The target is a rolling circle replication-associated protein from Phascolarctobacterium.

Target sequence: MYIKKSIFAGMTLEVEKTYTIKYKSKKVTKSANINPTPENMKKVNERNAAKKLRWQINTNFRSGDYHLILTYRPEERALNPEEARKDLKRFLERLRSHYKKMGLELKYVAVAEYGKVSMHFHLVVNGGILPEEINRIWGHGRVGLRVLDDSGDYIKLAAYLIKQTSKTYNDPEKAVFRKRWCSSRNLKKPEIKPEIVKADSWRETPKVPQGYMLIADSVEYGVSEITGYPYQYYRAIKISDKPKKGRREYDKNGIRHTT

Starting nanobody, numbered sequentially along the chain: QVQLQESGGGLVQAGGSLRLSCAASGSVLKIFFVGWYRQAPGKQRELVAHSGEGGPPYYADSVKGRFTISRDNAKNTVYLQMNSLKPEDTAVYYCNAYISKTSSWLELYWGQGTQVTVSS

Modelled complex:
Amino acid sequence: MYIKKSIFAGMTLEVEKTYTIKYKSKKVTKSANINPTPENMKKVNERNAAKKLRWQINTNFRSGDYHLILTYRPEERALNPEEARKDLKRFLERLRSHYKKMGLELKYVAVAEYGKVSMHFHLVVNGGILPEEINRIWGHGRVGLRVLDDSGDYIKLAAYLIKQTSKTYNDPEKAVFRKRWCSSRNLKKPEIKPEIVKADSWRETPKVPQGYMLIADSVEYGVSEITGYPYQYYRAIKISDKPKKGRREYDKNGIRHTT
Amino acid sequence: QVQLQESGGGLVQAGGSLRLSCAASGSVLKIFFVGWYRQAPGKQRELVAHSGEGGPPYYADSVKGRFTISRDNAKNTVYLQMNSLKPEDTAVYYCNAYISKTSSWLELYWGQGTQVTVSS
Repeated sequence: MYIKKSIFAGMTLEVEKTYTIKYKSKKVTKSANINPTPENMKKVNERNAAKKLRWQINTNFRSGDYHLILTYRPEERALNPEEARKDLKRFLERLRSHYKKMGLELKYVAVAEYGKVSMHFHLVVNGGILPEEINRIWGHGRVGLRVLDDSGDYIKLAAYLIKQTSKTYNDPEKAVFRKRWCSSRNLKKPEIKPEIVKADSWRETPKVPQGYMLIADSVEYGVSEITGYPYQYYRAIKISDKPKKGRREYDKNGIRHTT
Repeated sequence: QVQLQESGGGLVQAGGSLRLSCAASGSVLKIFFVGWYRQAPGKQRELVAHSGEGGPPYYADSVKGRFTISRDNAKNTVYLQMNSLKPEDTAVYYCNAYISKTSSWLELYWGQGTQVTVSS
């Protein structure tokens, strides 16, 4: 027997299969050489943080949403992390008010990065707002903007954001948040389904549910750094039913047109 | 290297129509967000219309039902059709666009402006 944990996050499915003391075959043995160093624990924590952020982003954001970078002009730089936190708080309050005025509910995740000379903030926010209004609301410098692609899997974005936190999160003098990131309260949670599989072992090449495609280069085998038991991990993505960009136009009254 | 150039402005009687064009030039372009702004003498520049990725275009309340923003991505050109013009529509009209060149980060470009004058 083994445990299968399935995480459904928007267009993505992530699966981990592992044994435990209670749920294993007689031939499965625990690795004796688990010796977590402070460096190994840091890497594990960053990996787990990247997973959690990835699931949150994949569940809540889609093509057309924004990745923002808030930067400071030299004369506007916050003197310390506390002033930077106040600037971000003010920005989010004004941004939320503007979204509400436009008939939208703001969704965000926010990450603090300590750059060479000042703090930067990275946000993922739902789209539909004029970038010029976002720039005006920030007011302290430039707002860089990227539009999220139509992949439905933001693993690279989540990994990038977690890496930006490593210096600020681990340094008490530079920390802006108590956590690696903050997020709005209105985000949906990923669906997590644990199950017990009665087979002695799992397939070497995993099968994915109908309607999903295995991400072939995602398949991992290893030994759990926590339990010492073998595991298999893989990712899959829904066979797309997302509309393509530019397939539909709306007129001023919100009526769809097929192009 | 990227430039925006407006055209189609001029003098028109109240109730008349004009079509403004904004042409983007450059070797490699993808246009994401496009906007039309106007500035009357002594006033701040204001948003008139914008078109982005997803959803319907936005229009200022003062121009709803009279103005229509559109674009031709093959020509890298943005249009503003202005109907039922009023004297209060008199302004310099500017286009802007957020354009991706070689990276995924967008850069903002502004046109030079074109004068629209609506006589009573």

All structures and outcomes here are computed, and none has been checked by experiment.

## Alanine, tryptophan and glycine

What happens when the nanobody takes F33->A, Y98->W and S104->G together? In CDR1, F33 rests against the target's Y66, P131 and V147. In CDR3, Y98 touches the target's P131 and hydrogen bonds to the backbone of E132, while S104 hydrogen bonds to the target's R146.

The mutant underperforms the starting design in silico. It has no reliable predicted pose, so there are no new contacts to inspect. Three interacting side chains change at once, and the loss cannot be pinned on any one.

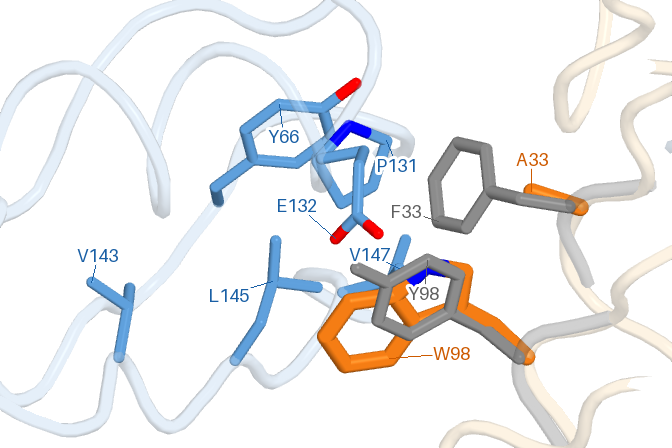
Y98->W and F33->A laid onto the starting pose near target Y66, P131, E132 and V147, with old side chains gray, new ones orange and target residues blue. Throughout, dashed lines are the polar contacts of just the one model drawn; the text follows the consensus of the predictions, so the two can differ.

## Two CDRs at once

How does the starting design respond to E53->G, P57->V and N96->L? E53 and P57 in CDR2 make no steady contact, and N96 in CDR3 only grazes the target's E132.

In silico, the mutant performs about the same, and the mutations are not kept. The pose shifts, with L96 meeting the target's L130, G53 brushing its G64, G127 and G128, and V57 still unengaged. The nanobody's Y37 also picks up target L130 and E133, and its H50 reaches I129. These contacts do not explain why nothing is gained.

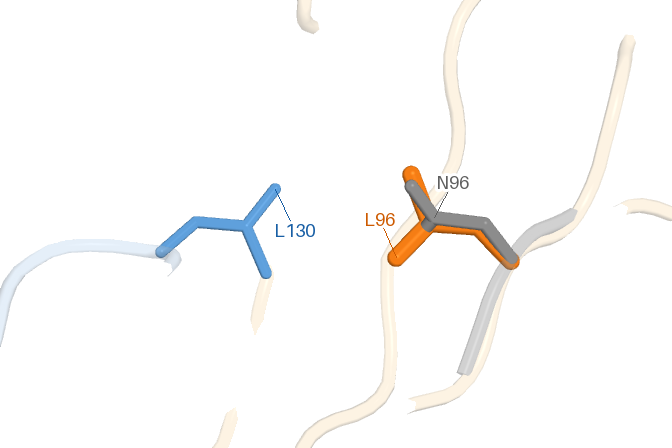
N96->L beside target L130, with the old binder laid onto the new pose.

## A hydroxyl at position 33

What does F33->Y do on its own? It adds a hydroxyl to the ring that lies against the target's Y66, P131 and V147.

This mutant underperforms the starting design in silico, and no convincing pose emerges. The largely nonpolar patch may offer the hydroxyl neither room nor a partner in this arrangement.

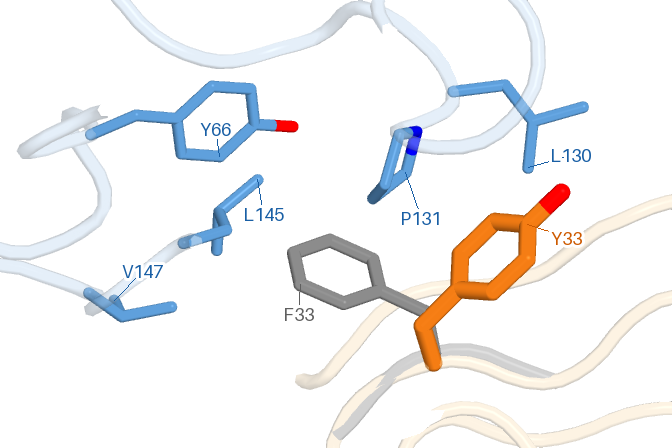
F33->Y laid onto the starting pose among target Y66, L130, P131, L145 and V147.

## Three smaller side chains

How do F33->V, E53->D and Y98->F fare? The nanobody's F33 covers target Y66, P131 and V147, and E53 has no steady partner. Y98 touches target P131 and bonds to the E132 backbone.

Together they underperform the starting design in silico, leaving the pose uncertain. Losing the ring at 33 or the hydroxyl at 98 could matter, but this mutant cannot separate the two.

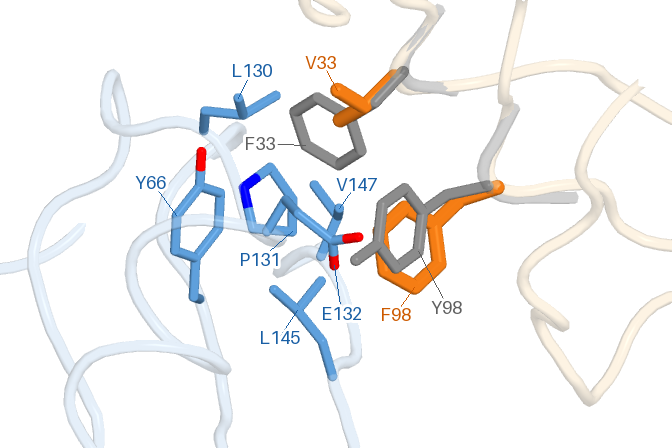
F33->V and Y98->F laid onto the starting pose near target Y66, P131, E132 and V147.

## Methionine at position 104

What comes of S104->M? The original CDR3 serine hydrogen bonds to the target's R146.

The starting design remains the running best, as the mutant underperforms in silico and finds no dependable pose. Methionine is longer and has no hydroxyl, so a small polar group probably suits the spot beside the arginine better.

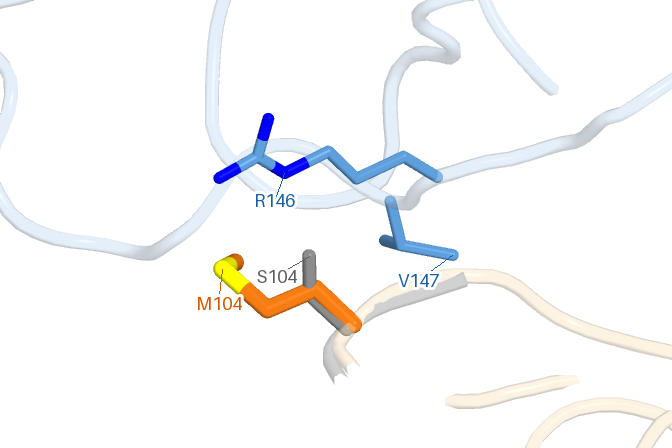
S104->M next to target R146 and V147.

## Isoleucine at position 53

Does E53->I make a difference? It replaces a charged CDR2 residue that has no steady contact with a branched hydrophobic one.

In silico, the mutant is roughly level with the starting design and is set aside. The pose shifts and I53 settles against the target's G64 and V147. That is a reasonable nonpolar pairing, yet it brings no clear benefit.

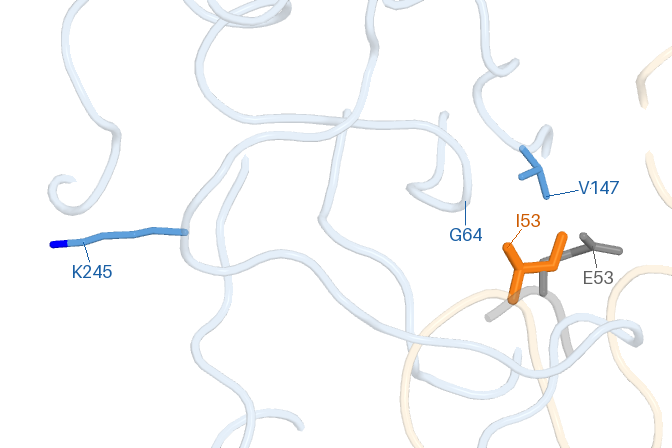
E53->I with target G64, V147 and K245.

## Valine at position 33

What if F33->V is made alone? The phenylalanine it replaces spans the target's Y66, P131 and V147.

Valine underperforms in silico, with no trustworthy pose. This mutation is therefore enough to hurt the starting design. Since tyrosine does too, the starting arrangement seems to rely on the particular fit of phenylalanine.

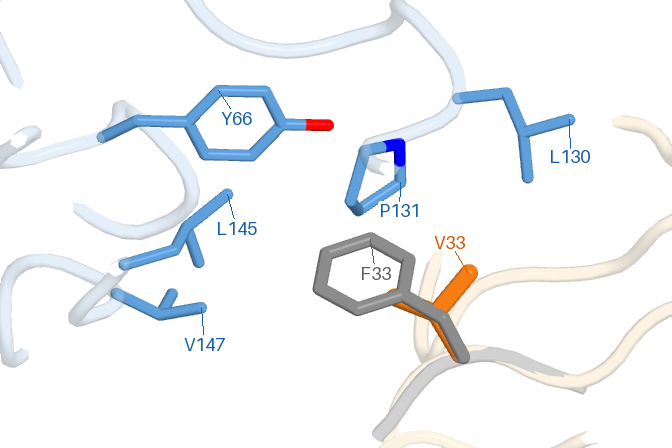
F33->V laid onto the starting pose, facing target Y66, L130, P131, L145 and V147.

## Three aromatic side chains

What do P56->W, E107->Y and L108->Y bring? P56 in CDR2 and L108 in CDR3 have no steady contact, and E107 only skims the target's R142.

The trio outperforms the starting design in silico and becomes the running best. In a shifted pose, W56 lies against target R247 and forms a backbone-to-backbone hydrogen bond with R248. Y107 covers target R142, V143 and G144, while Y108 touches E132 and N135 and hydrogen bonds to E132. Elsewhere, the nanobody's F33, Y58 and Y98 gain target L145, K252 and N135, respectively.

Aromatic rings offer broad surfaces to long side chains such as arginine's, and putting nearly idle positions to work probably helps. No single mutation can take the credit.

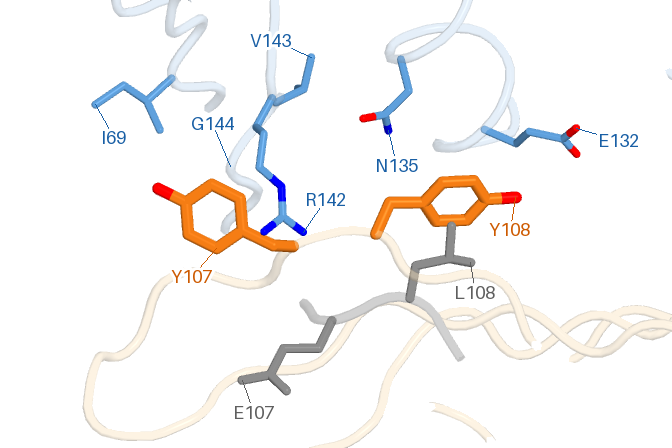
E107->Y and L108->Y near target E132, N135, R142, V143 and G144.

## Larger residues along CDR3

How does the running best take S104->Q, L106->Y and Y108->W? S104 bonds to target R146, and L106 touches target L145 while pairing with its backbone. Y108 contacts target E132 and N135, with a hydrogen bond to E132.

The mutant underperforms by a wide margin in silico, and its pose cannot be placed with confidence. Enlarging three residues may crowd the loop where it meets the target's strand, though their separate effects are unknown.

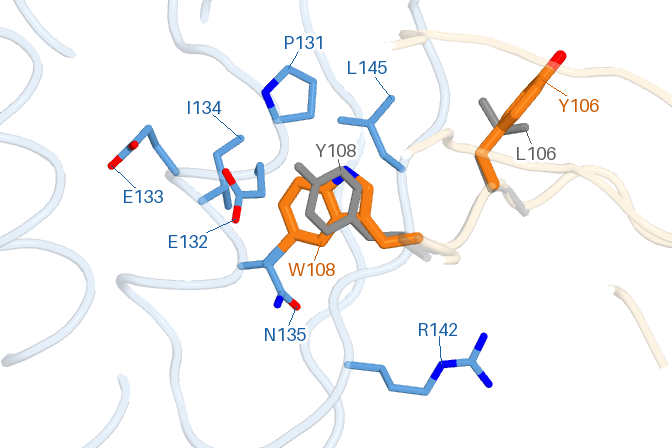
Y108->W and L106->Y near target P131, E132, N135, R142 and L145.

## Tyrosine at position 104

Can S104->Y stand in for the serine that hydrogen bonds to the target's R146? Both side chains carry a hydroxyl.

In silico, it underperforms the running best badly and yields no reliable pose. Tyrosine holds its hydroxyl much farther from the backbone. Taken with methionine, this suggests the position has little tolerance for bulk.

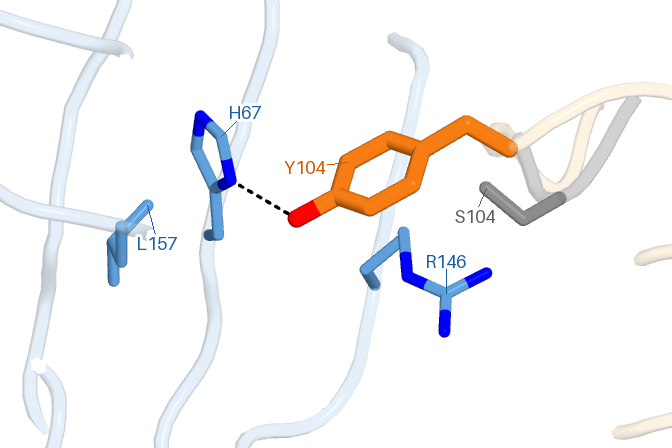
S104->Y with target H67, R146 and L157.

## A side chain at position 52

What follows from G52->I? This CDR2 glycine has no side chain and no steady contact with the target.

The mutant outperforms the running best in silico and takes its place. I52 meets the target's Y250, plausibly filling vacant space with nonpolar surface. CDR1 also rearranges its contacts: the nanobody's F32 gains target Y66, P131 and L145, while F33 lets go of Y66 and L145.

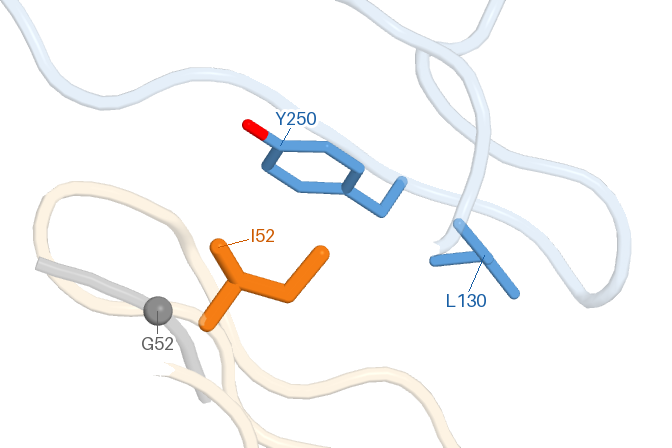
G52->I alongside target L130 and Y250.

## Asparagine at position 108

Where does Y108->N leave the design? At this stage the CDR3 tyrosine touches target E132 and N135, and its backbone hydrogen bonds to target R142.

Asparagine outperforms tyrosine in silico and is carried forward. N108 keeps the contact with target N135, and the framework's W110 now reaches E132. Meanwhile the nanobody's Y37 loses a hydrogen bond to E132, and Y98 loses its hold on N135. The contacts alone do not explain the gain, though a compact amide may sit more easily beside this polar helix.

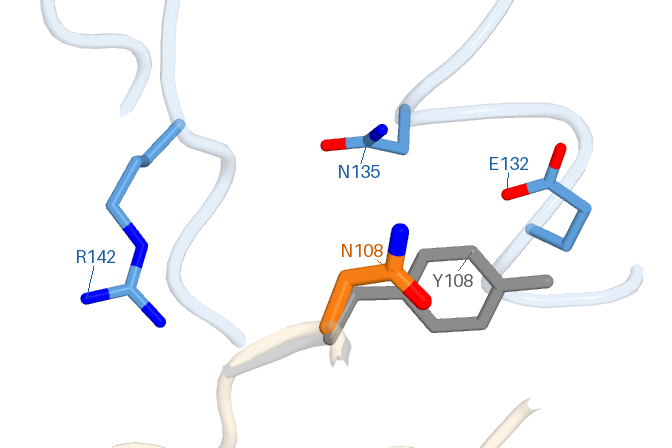
Y108->N near target E132, N135 and R142.

## Asparagine at position 98

What about the same swap, Y98->N? This CDR3 tyrosine now lies against the target's P131 and L145 and hydrogen bonds to the backbone of V143.

Here the mutant heavily underperforms the running best in silico. The nanobody adopts a different pose, with N98 only brushing target Y19 and P230. Asparagine probably lacks the reach and nonpolar surface to bridge the target's helix and strand.

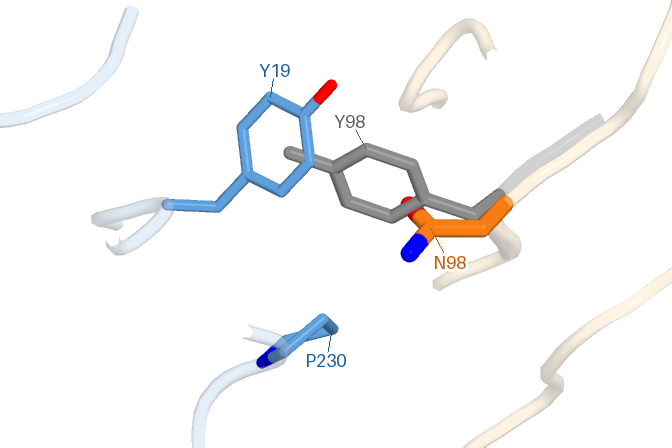
Y98->N near target Y19 and P230, with the old binder laid onto the new pose.

## Alanine at position 33

How does F33->A behave alone in the running best? The nanobody's F33 now touches only the target's P131.

The mutant outperforms in silico and is kept. A33 still touches P131, and the pose shifts. In the framework, Y37 and L47 gain target L130, and Y37 hydrogen bonds to E133. L47 leaves target K252, while H50 and I52 leave Y250.

Changes at 33 hurt the starting design, but F32 has since taken over much of that residue's work. Removing the ring may now let the framework settle closer. Alanine was never tried alone at the start, so this dependence on context is an inference.

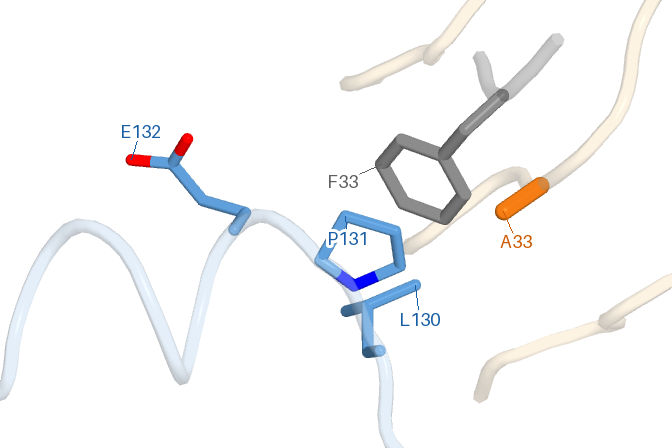
F33->A beside target L130, P131 and E132.

## The resulting design

That mutant is the overall best, carrying F33->A, G52->I, P56->W, E107->Y and L108->N. It far outperforms the starting design in silico, with a confidently predicted interface.

Final sequence: QVQLQESGGGLVQAGGSLRLSCAASGSVLKIFAVGWYRQAPGKQRELVAHSIEGGWPYYADSVKGRFTISRDNAKNTVYLQMNSLKPEDTAVYYCNAYISKTSSWLYNYWGQGTQVTVSS

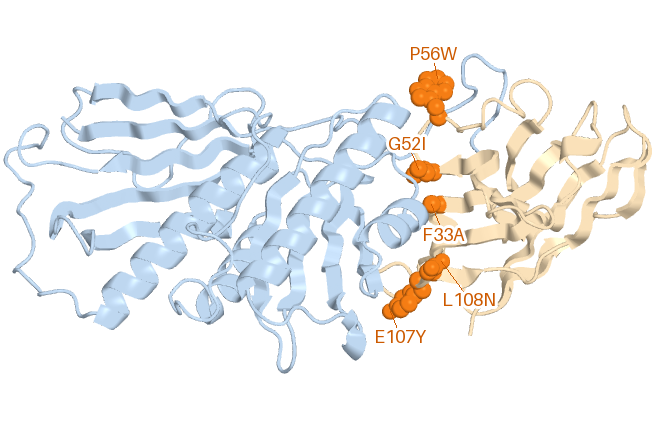
The whole final complex, with the target pale blue, the binder pale orange and side chains that differ from the start as orange spheres.

## What this target wants

The predictions favor a CDR3 that lies along the target's strands. The nanobody's W105 covers target H67, I69 and G144 through R146, although it was never varied. L106 pairs with the backbone of target L145, and a small serine at 104 sits beside R146.

Around the target's L130 and P131, they favor nonpolar and aromatic surface, supplied by the nanobody's F32, Y37, L47, H50, I52 and Y98. The target's E132 and E133 take hydrogen bonds from Y37, Y98 and a compact N108. At the edge, W56 rests on target R248 and D251. Y107 arrives with a helpful set of mutations but has no steady contact in the final model.

The predictions argue against bulk at binder position 104 and against trading the ring of Y98 for a short polar group, while changes at 53 offer little. Position 33 appears to depend on its neighbor: phenylalanine is favored while it covers the target's Y66, P131 and V147, and alanine once F32 does that job.